Side-chain substitutions in a minibinder against a bacterial DUF2321 domain-containing protein

The target, a bacterial DUF2321 domain-containing protein or one domain of it, has the sequence: MSSFDIAQICLNGHVINDTYVKYPETNQKYCDKCGEKTIISCQNCHTDIRGYQYFENVISMSMVEPPSFCHECGKPYPWTEEKMAAAMELADLLDELTEQEKDDLKKSLDELVKDGPRTVVAATKFKRILSKTGPEIATGFKDILVDVVSETVKKSIWG

The starting design is a minibinder of 87 residues: GIDEKALAILRQMVREEMPYEVSRKILGLLMIAETMVKKGNLKYALKALKKGKKIAEDYLREYGTEEALEGHQYMFDLIINEVEKMQ

Predicted starting complex, target first:
């Protein structure tokens, strides 16, 4: 038997309170880490953001991680959307890449975040294109994408 | 790194004074600038800041007020100048 509380998360993805309903004392209109507004629901379909999961006889002491996508409609949450957009803009800035390589990099990014059947191929292509950039650019992509791609993808691309 | 208060103010101005389609691009470029300064790549940090400034200017010259345009120019130039001094 389990149920979910609601997570309150800022637009930058900082989790404010994962027990929004049960323990409302720490609810905040604005994030005290970055100042951005907080939300408790998907901005597309309005489904509550899943917070703390209550299991019989189990207590977790760690705060939930912000989800990347809404479980009901599949739309990316704002913090995911922002990080994807930043990665796409970084790709467009790179003088070292041809226009085809920029396009390929951006298509690979989309597949990496979706974590679908093409993720392994996308990770291989992404790493290959990044080899044309310096280490600062490669780790820049890692820093932008760290919370929106799987651990397996991160290991495959950046080791 | 970049003055975080200055970045926070600029992010707020961008979110409040432009539609999402425009602000999303600029906010991404500010994230890139912050990241590249932390990595020591001032070339791409400045490139991102200057591109973000141009997008904001192009939008605000056509659709914004003179006060909004001048405020964004001031804040972008403050941050750009800070990064240029870093070498």
């Amino acid at each position: 038997m389990s149920s979910f509380d609601i997570a309150q998360i800022c637009l930058n993805g900082h989790v404010i309170n994962d027990t929004y309903v049960k323990y409302p004392e720490t609810n905040q209109k604005y994030c005290d880490k970055c100042g951005e507004k907080t939300i408790i629901s998907c901005q597309n379909c309005h489904t509550d953001i899943r917070g703390y999961q209550y299991f019989e006889n189990v207590i977790s002491m760690s705060m939930v991680e912000p989800p990347s996508f809404c479980h009901e409609c599949g739309k990316p949450y704002p913090w995911t959307e922002e990080k994807m957009a930043a990665a796409m803009e970084l790709a467009d800035l790179l003088d070292e890449l041809t226009e085809q390589e920029k396009d390929d990099l951006k298509k690979s990014l989309d597949e990496l975040v979706k974590d679908g059947p093409r993720t392994v191929v996308a990770a291989t292509k992404f790493k290959r294109i990044l080899s044309k950039t310096g280490p600062e650019i490669a780790t820049g992509f890692k820093d932008i994408l760290v919370d929106v791609v799987s651990e397996t993808v991160k290991k495959s691309i950046w080791g | 790194g970049i003055d975080e208060k200055a970045l926070a103010i600029l992010r707020q101005m961008v979110r409040e004074e432009m539609p999402y389609e425009v602000s999303r691009k600029i906010l991404g470029l500010l994230m890139i600038a912050e990241t590249m300064v932390k990595k020591g790549n001032l070339k791409y940090a400045l490139k991102a800041l200057k591109k973000g400034k141009k997008i904001a200017e192009d939008y605000l010259r056509e659709y914004g007020t003179e006060e909004a345009l001048e405020g964004h120019q001031y804040m972008f130039d403050l941050i750009i100048n800070e990064v240029e001094k870093m070498q």

The site is largely helical. Target A86, L90, L93 and I137 form a nonpolar patch amid acidic residues, including E36, E81, E82, E89 and D95. The binder lays helix 2 across this patch, while helices 1 and 3 add contacts of their own. All structures are computed, and each effect on binding comes from a calculated assessment of the interface rather than from an experiment. Each mutant is made from and compared with the baseline, the best design so far.

The first mutant, G40H with Y44D, is far less likely to bind, by the model, than the starting design. Binder G40 only grazes target E136, but Y44 rests against target L93, L94 and I137 and hydrogen-bonds to E96 and the D95 backbone. The mutant cannot be placed reliably, perhaps because aspartate removes the ring and brings negative charge to an acidic edge.

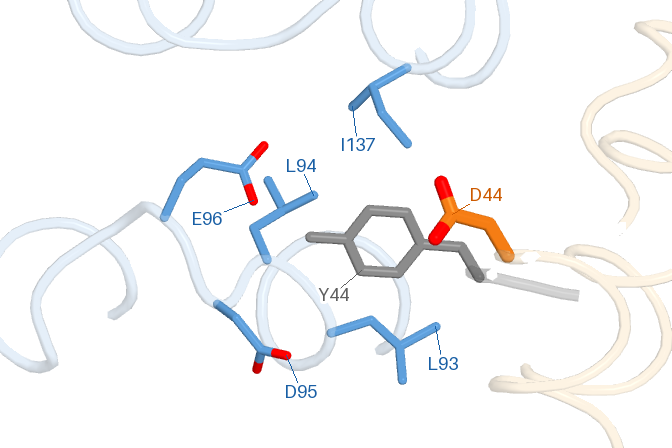
Y44D near target L93, L94, D95, E96 and I137, with the old side chain gray, the new one orange and target residues blue. These views use one predicted model apiece and draw its polar contacts as dashes; the text counts only contacts that most of the models share.

K25R with M31I makes predicted binding far more likely. Binder R25 forms a salt bridge with target E89, which lysine hardly reached, and binder R24 gains packing and a salt bridge with target E81. Binder I31 keeps methionine's contacts with target E82, K83 and A86 but gives up I144. Better charge pairing and a stiffer, branched side chain may both help. This mutant becomes the baseline.

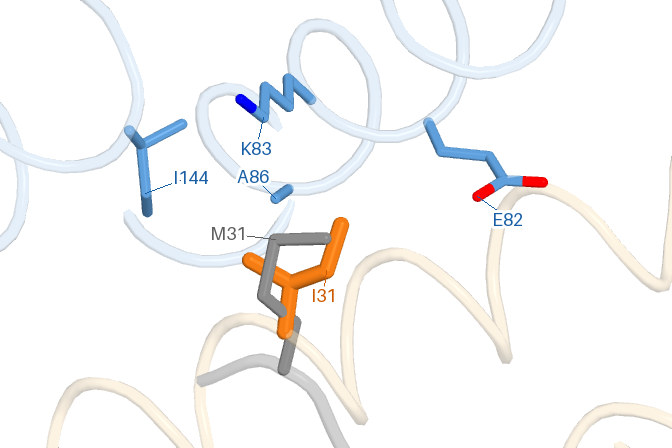
M31I beside target E82, K83, A86 and I144.

The model rates K5T with I31M far less likely to bind. Binder position 5 has no lasting target contact in either form, while M31 regains target I144. The loss occurs with binder R25 still present, which suggests that isoleucine matters in its own right, although threonine could also weaken helix 1.

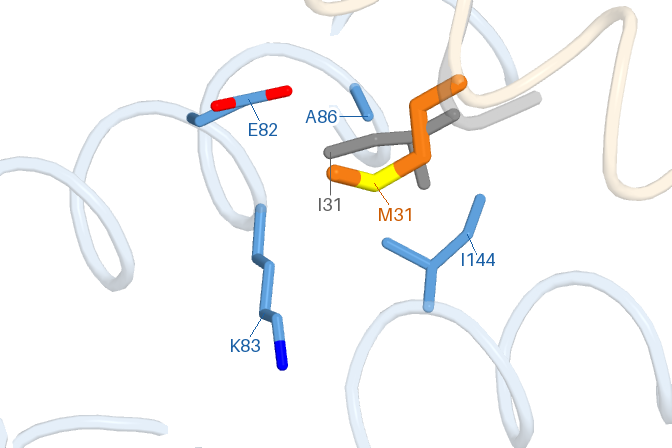
I31M among target E82, K83, A86 and I144.

With Q12R and R24K, the design is predicted to be more likely to bind. Binder Q12 only brushed target E36, whereas R12 hydrogen-bonds to the backbone of target G35. Binder K24 preserves the packing and salt bridge with target E81, so the new bond is a plausible, though unseparated, source of the gain. Both substitutions join K25R and M31I in the baseline.

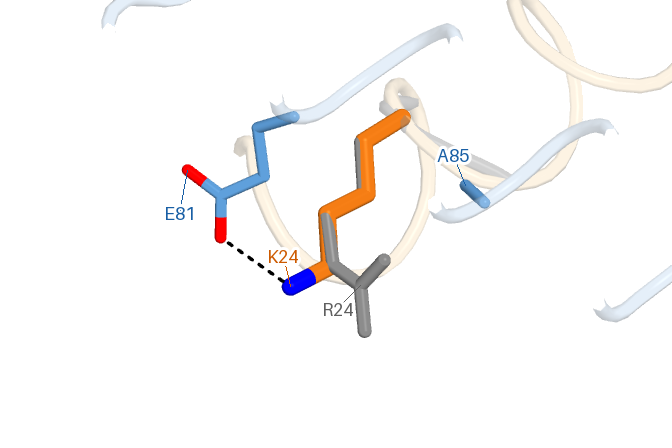
R24K with target E81 and A85.

Combining R15N and L29Y leaves binding far less likely in the model. Binder R15 packs against target L11 and E36, hydrogen-bonds to N12 and forms salt bridges with E36 and E82; asparagine manages only a hydrogen bond to E36. Binder Y29 adds a hydrogen bond to target E89 and contact with L93, and binder R12 meets target Y30, but binder K51 loses its salt bridge to E89. The additions apparently cannot repay the lost charge pairs.

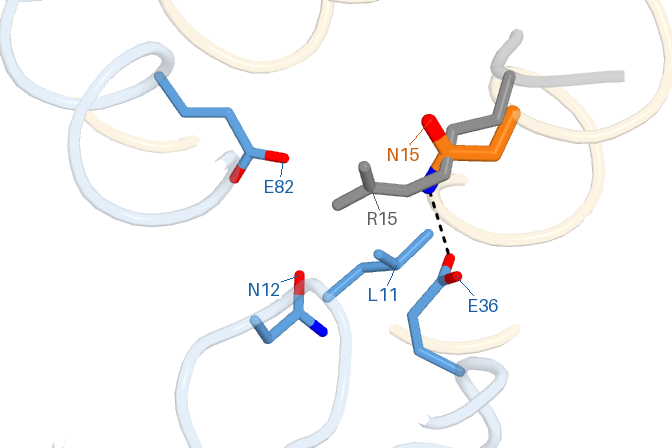
R15N near target L11, N12, E36 and E82.

The mutant carrying E4Q and I32V is, by the model, about as likely to bind as the baseline, which is retained. Binder position 4 makes no steady target contact either way. The smaller V32 keeps target A86 and L90 but no longer reaches E89 or L93. Elsewhere, binder T35 gains target I144, and binder N41 stops packing against target E136. A branched nonpolar residue covering A86 and L90 may be enough here.

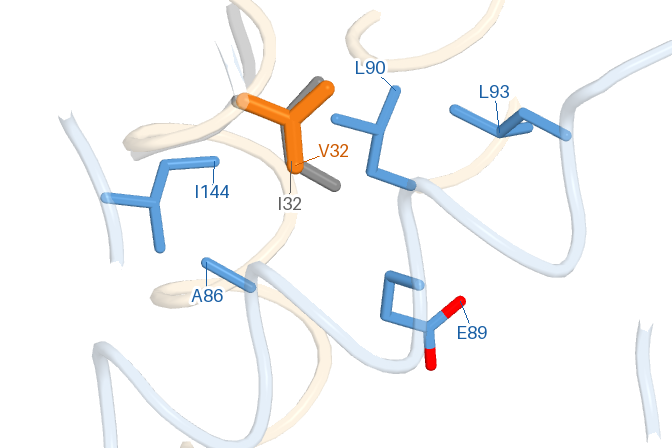
I32V with target A86, E89, L90, L93 and I144.

Pairing L29Y with K43N gives a design computed to be far less likely to bind. Tyrosine again hydrogen-bonds to target E89 and reaches L93, and the salt bridge from binder K51 to E89 again disappears. Binder N43 also forfeits lysine's salt bridge with target D95. With binder R15 unchanged, these lost charge pairs are a reasonable explanation.

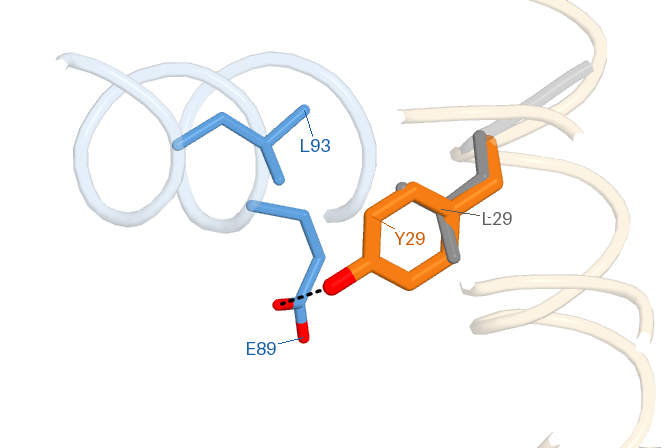
L29Y beside target E89 and L93.

Binding is modelled as less likely after the reversions R12Q and I31M. Glutamine drops the hydrogen bond to the target G35 backbone, and methionine adds target I144 to its contacts. The result fits a contribution from binder R12, I31 or both.

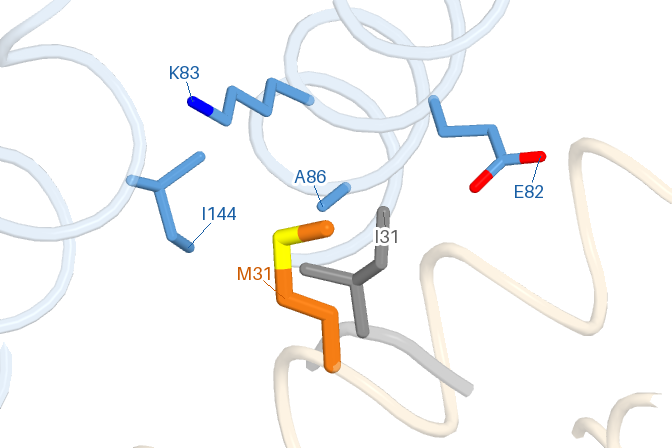
I31M near target E82, K83, A86 and I144.

R15Q together with G28N is far less likely to bind, according to the model. Glutamine reduces arginine's network to a glancing contact with target E36. Binder N28 packs against target A86, which glycine only skimmed, but binder Y20 loses its hold on target E81 and binder K24 stops packing there. Added bulk at position 28 may shift helix 2, compounding the loss of arginine.

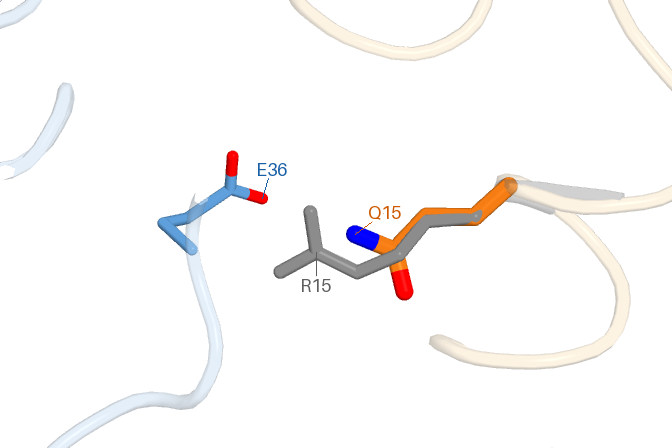
R15Q near target E36, with the old binder laid onto the new pose.

For I31Q with M36K, the prediction is that binding becomes far less likely. In the baseline, binder I31 lies against target E82, K83 and A86, and binder M36 against target L90 and I137. The mutant has no dependable placement from which to read new contacts, but burying an amide and a charge on this patch is probably costly.

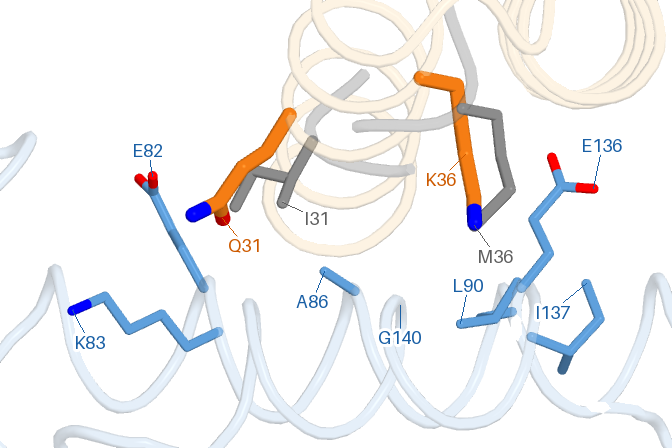
I31Q and M36K with target E82, K83, A86, L90, E136, I137 and G140.

The model judges R15E with Y44K far less likely to bind, and finds no trustworthy arrangement of the complex. Glutamate would be expected to repel target E36 and E82, arginine's former partners. Lysine suits the acidic surroundings in charge, but presumably cannot cover target L93, L94 and I137 as the tyrosine ring does.

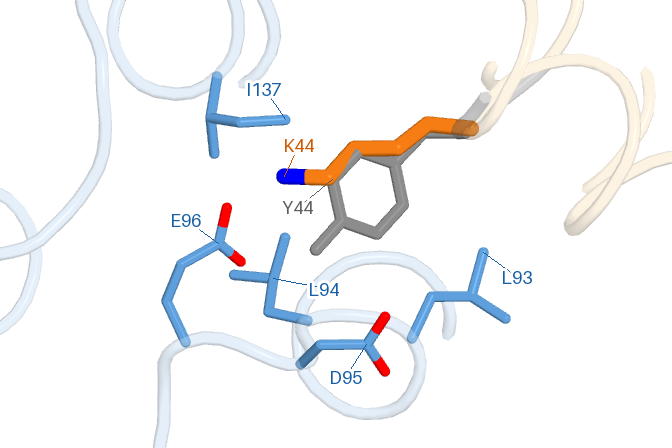
Y44K near target L93, L94, D95, E96 and I137, with the mutant laid onto the earlier design's pose.

Introducing R12L and R15I makes modelled binding far less likely. Binder L12 merely skirts target G35 and E36, and binder I15 retains only target L11. These hydrocarbon side chains cannot supply the arginines' hydrogen bonds or salt bridges, which probably accounts for the decline.

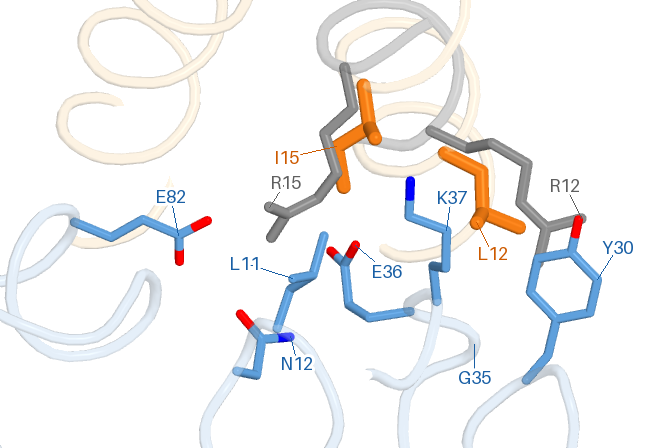
R15I and R12L with target L11, N12, Y30, G35, E36, K37 and E82.

When R15I is paired with M36L, the design is less likely to bind, by the model. Binder I15 scarcely reaches target E36, binder L36 keeps target I137 but loses L90, and binder N41 loses its hydrogen bond to target E136. The penalty is milder than in the preceding mutant, possibly because binder R12 remains.

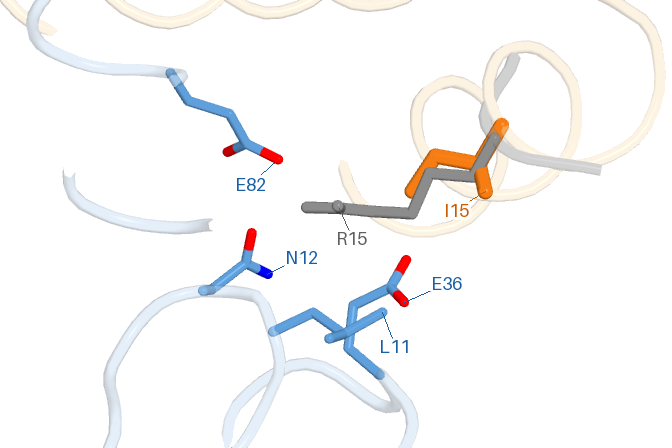
R15I beside target L11, N12, E36 and E82.

K24R with I31M lowers the predicted likelihood of binding. Binder R24 now lies against target A85 in place of lysine's salt bridge with E81, although arginine made that bridge in an earlier baseline. Binder M31 touches the same target residues as isoleucine here, so the contacts do not explain any cost of methionine.

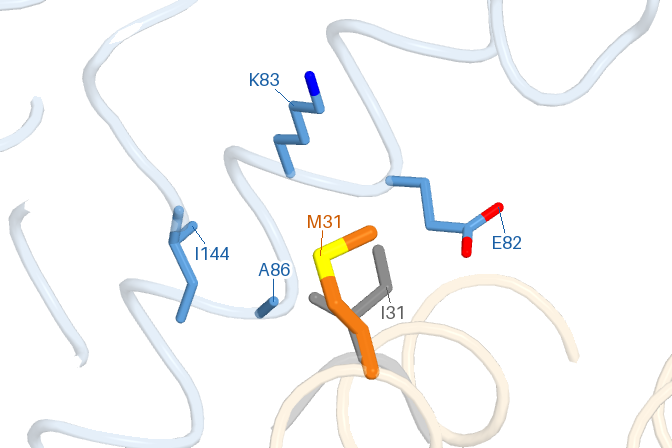
I31M with target E82, K83, A86 and I144.

A mutant bearing R15F and R25H comes out of the model far less likely to bind. Phenylalanine keeps only target L11, histidine trades the salt bridge with target E89 for a hydrogen bond, and binder K24 lets go of target E81. Removing positive charge from both helices seems to suit this acidic surface poorly.

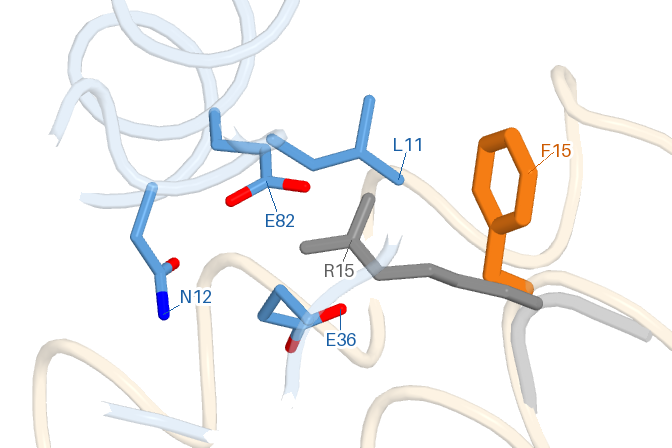
R15F near target L11, N12, E36 and E82.

The best design overall carries Q12R, R24K, K25R and M31I. Its interface is confidently predicted, and by the model it is far more likely to bind than the starting design.

Its sequence is: GIDEKALAILRRMVREEMPYEVSKRILGLLIIAETMVKKGNLKYALKALKKGKKIAEDYLREYGTEEALEGHQYMFDLIINEVEKMQ

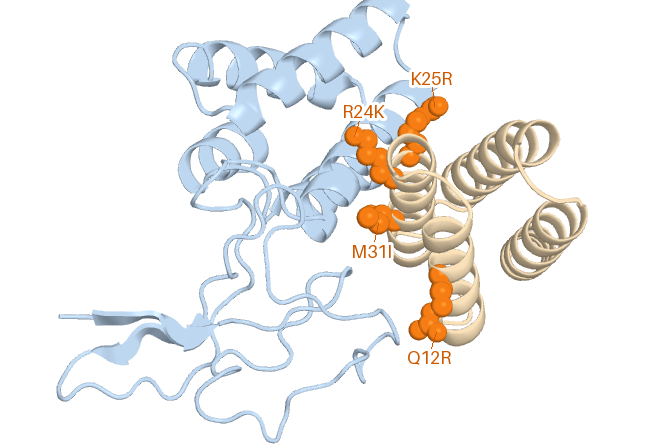
The whole final complex, with the target pale blue, the binder pale orange and side chains that differ from the start as orange spheres.

Because the substitutions come in pairs, the needs of individual positions remain inferences. The predictions favor a nonpolar center on the binder: isoleucine at 31, isoleucine or valine at 32 and methionine at 36 over the patch around target A86 and L90, with tyrosine at 44 supplying both packing and hydrogen bonds. Around this center they favor long, positively charged side chains. Binder R15 pairs with target E36 and E82, and every mutant replacing it fares worse. Binder R12 reaches the target G35 backbone, K24 pairs with target E81, R25 and K51 with target E89, and K43 and K47 with target D95.

The predictions disfavor polar residues over the nonpolar patch, acids facing the acidic rim, methionine at binder position 31 and, more tentatively, added bulk at 28 or 29. They also argue against gaining contacts at the expense of existing salt bridges.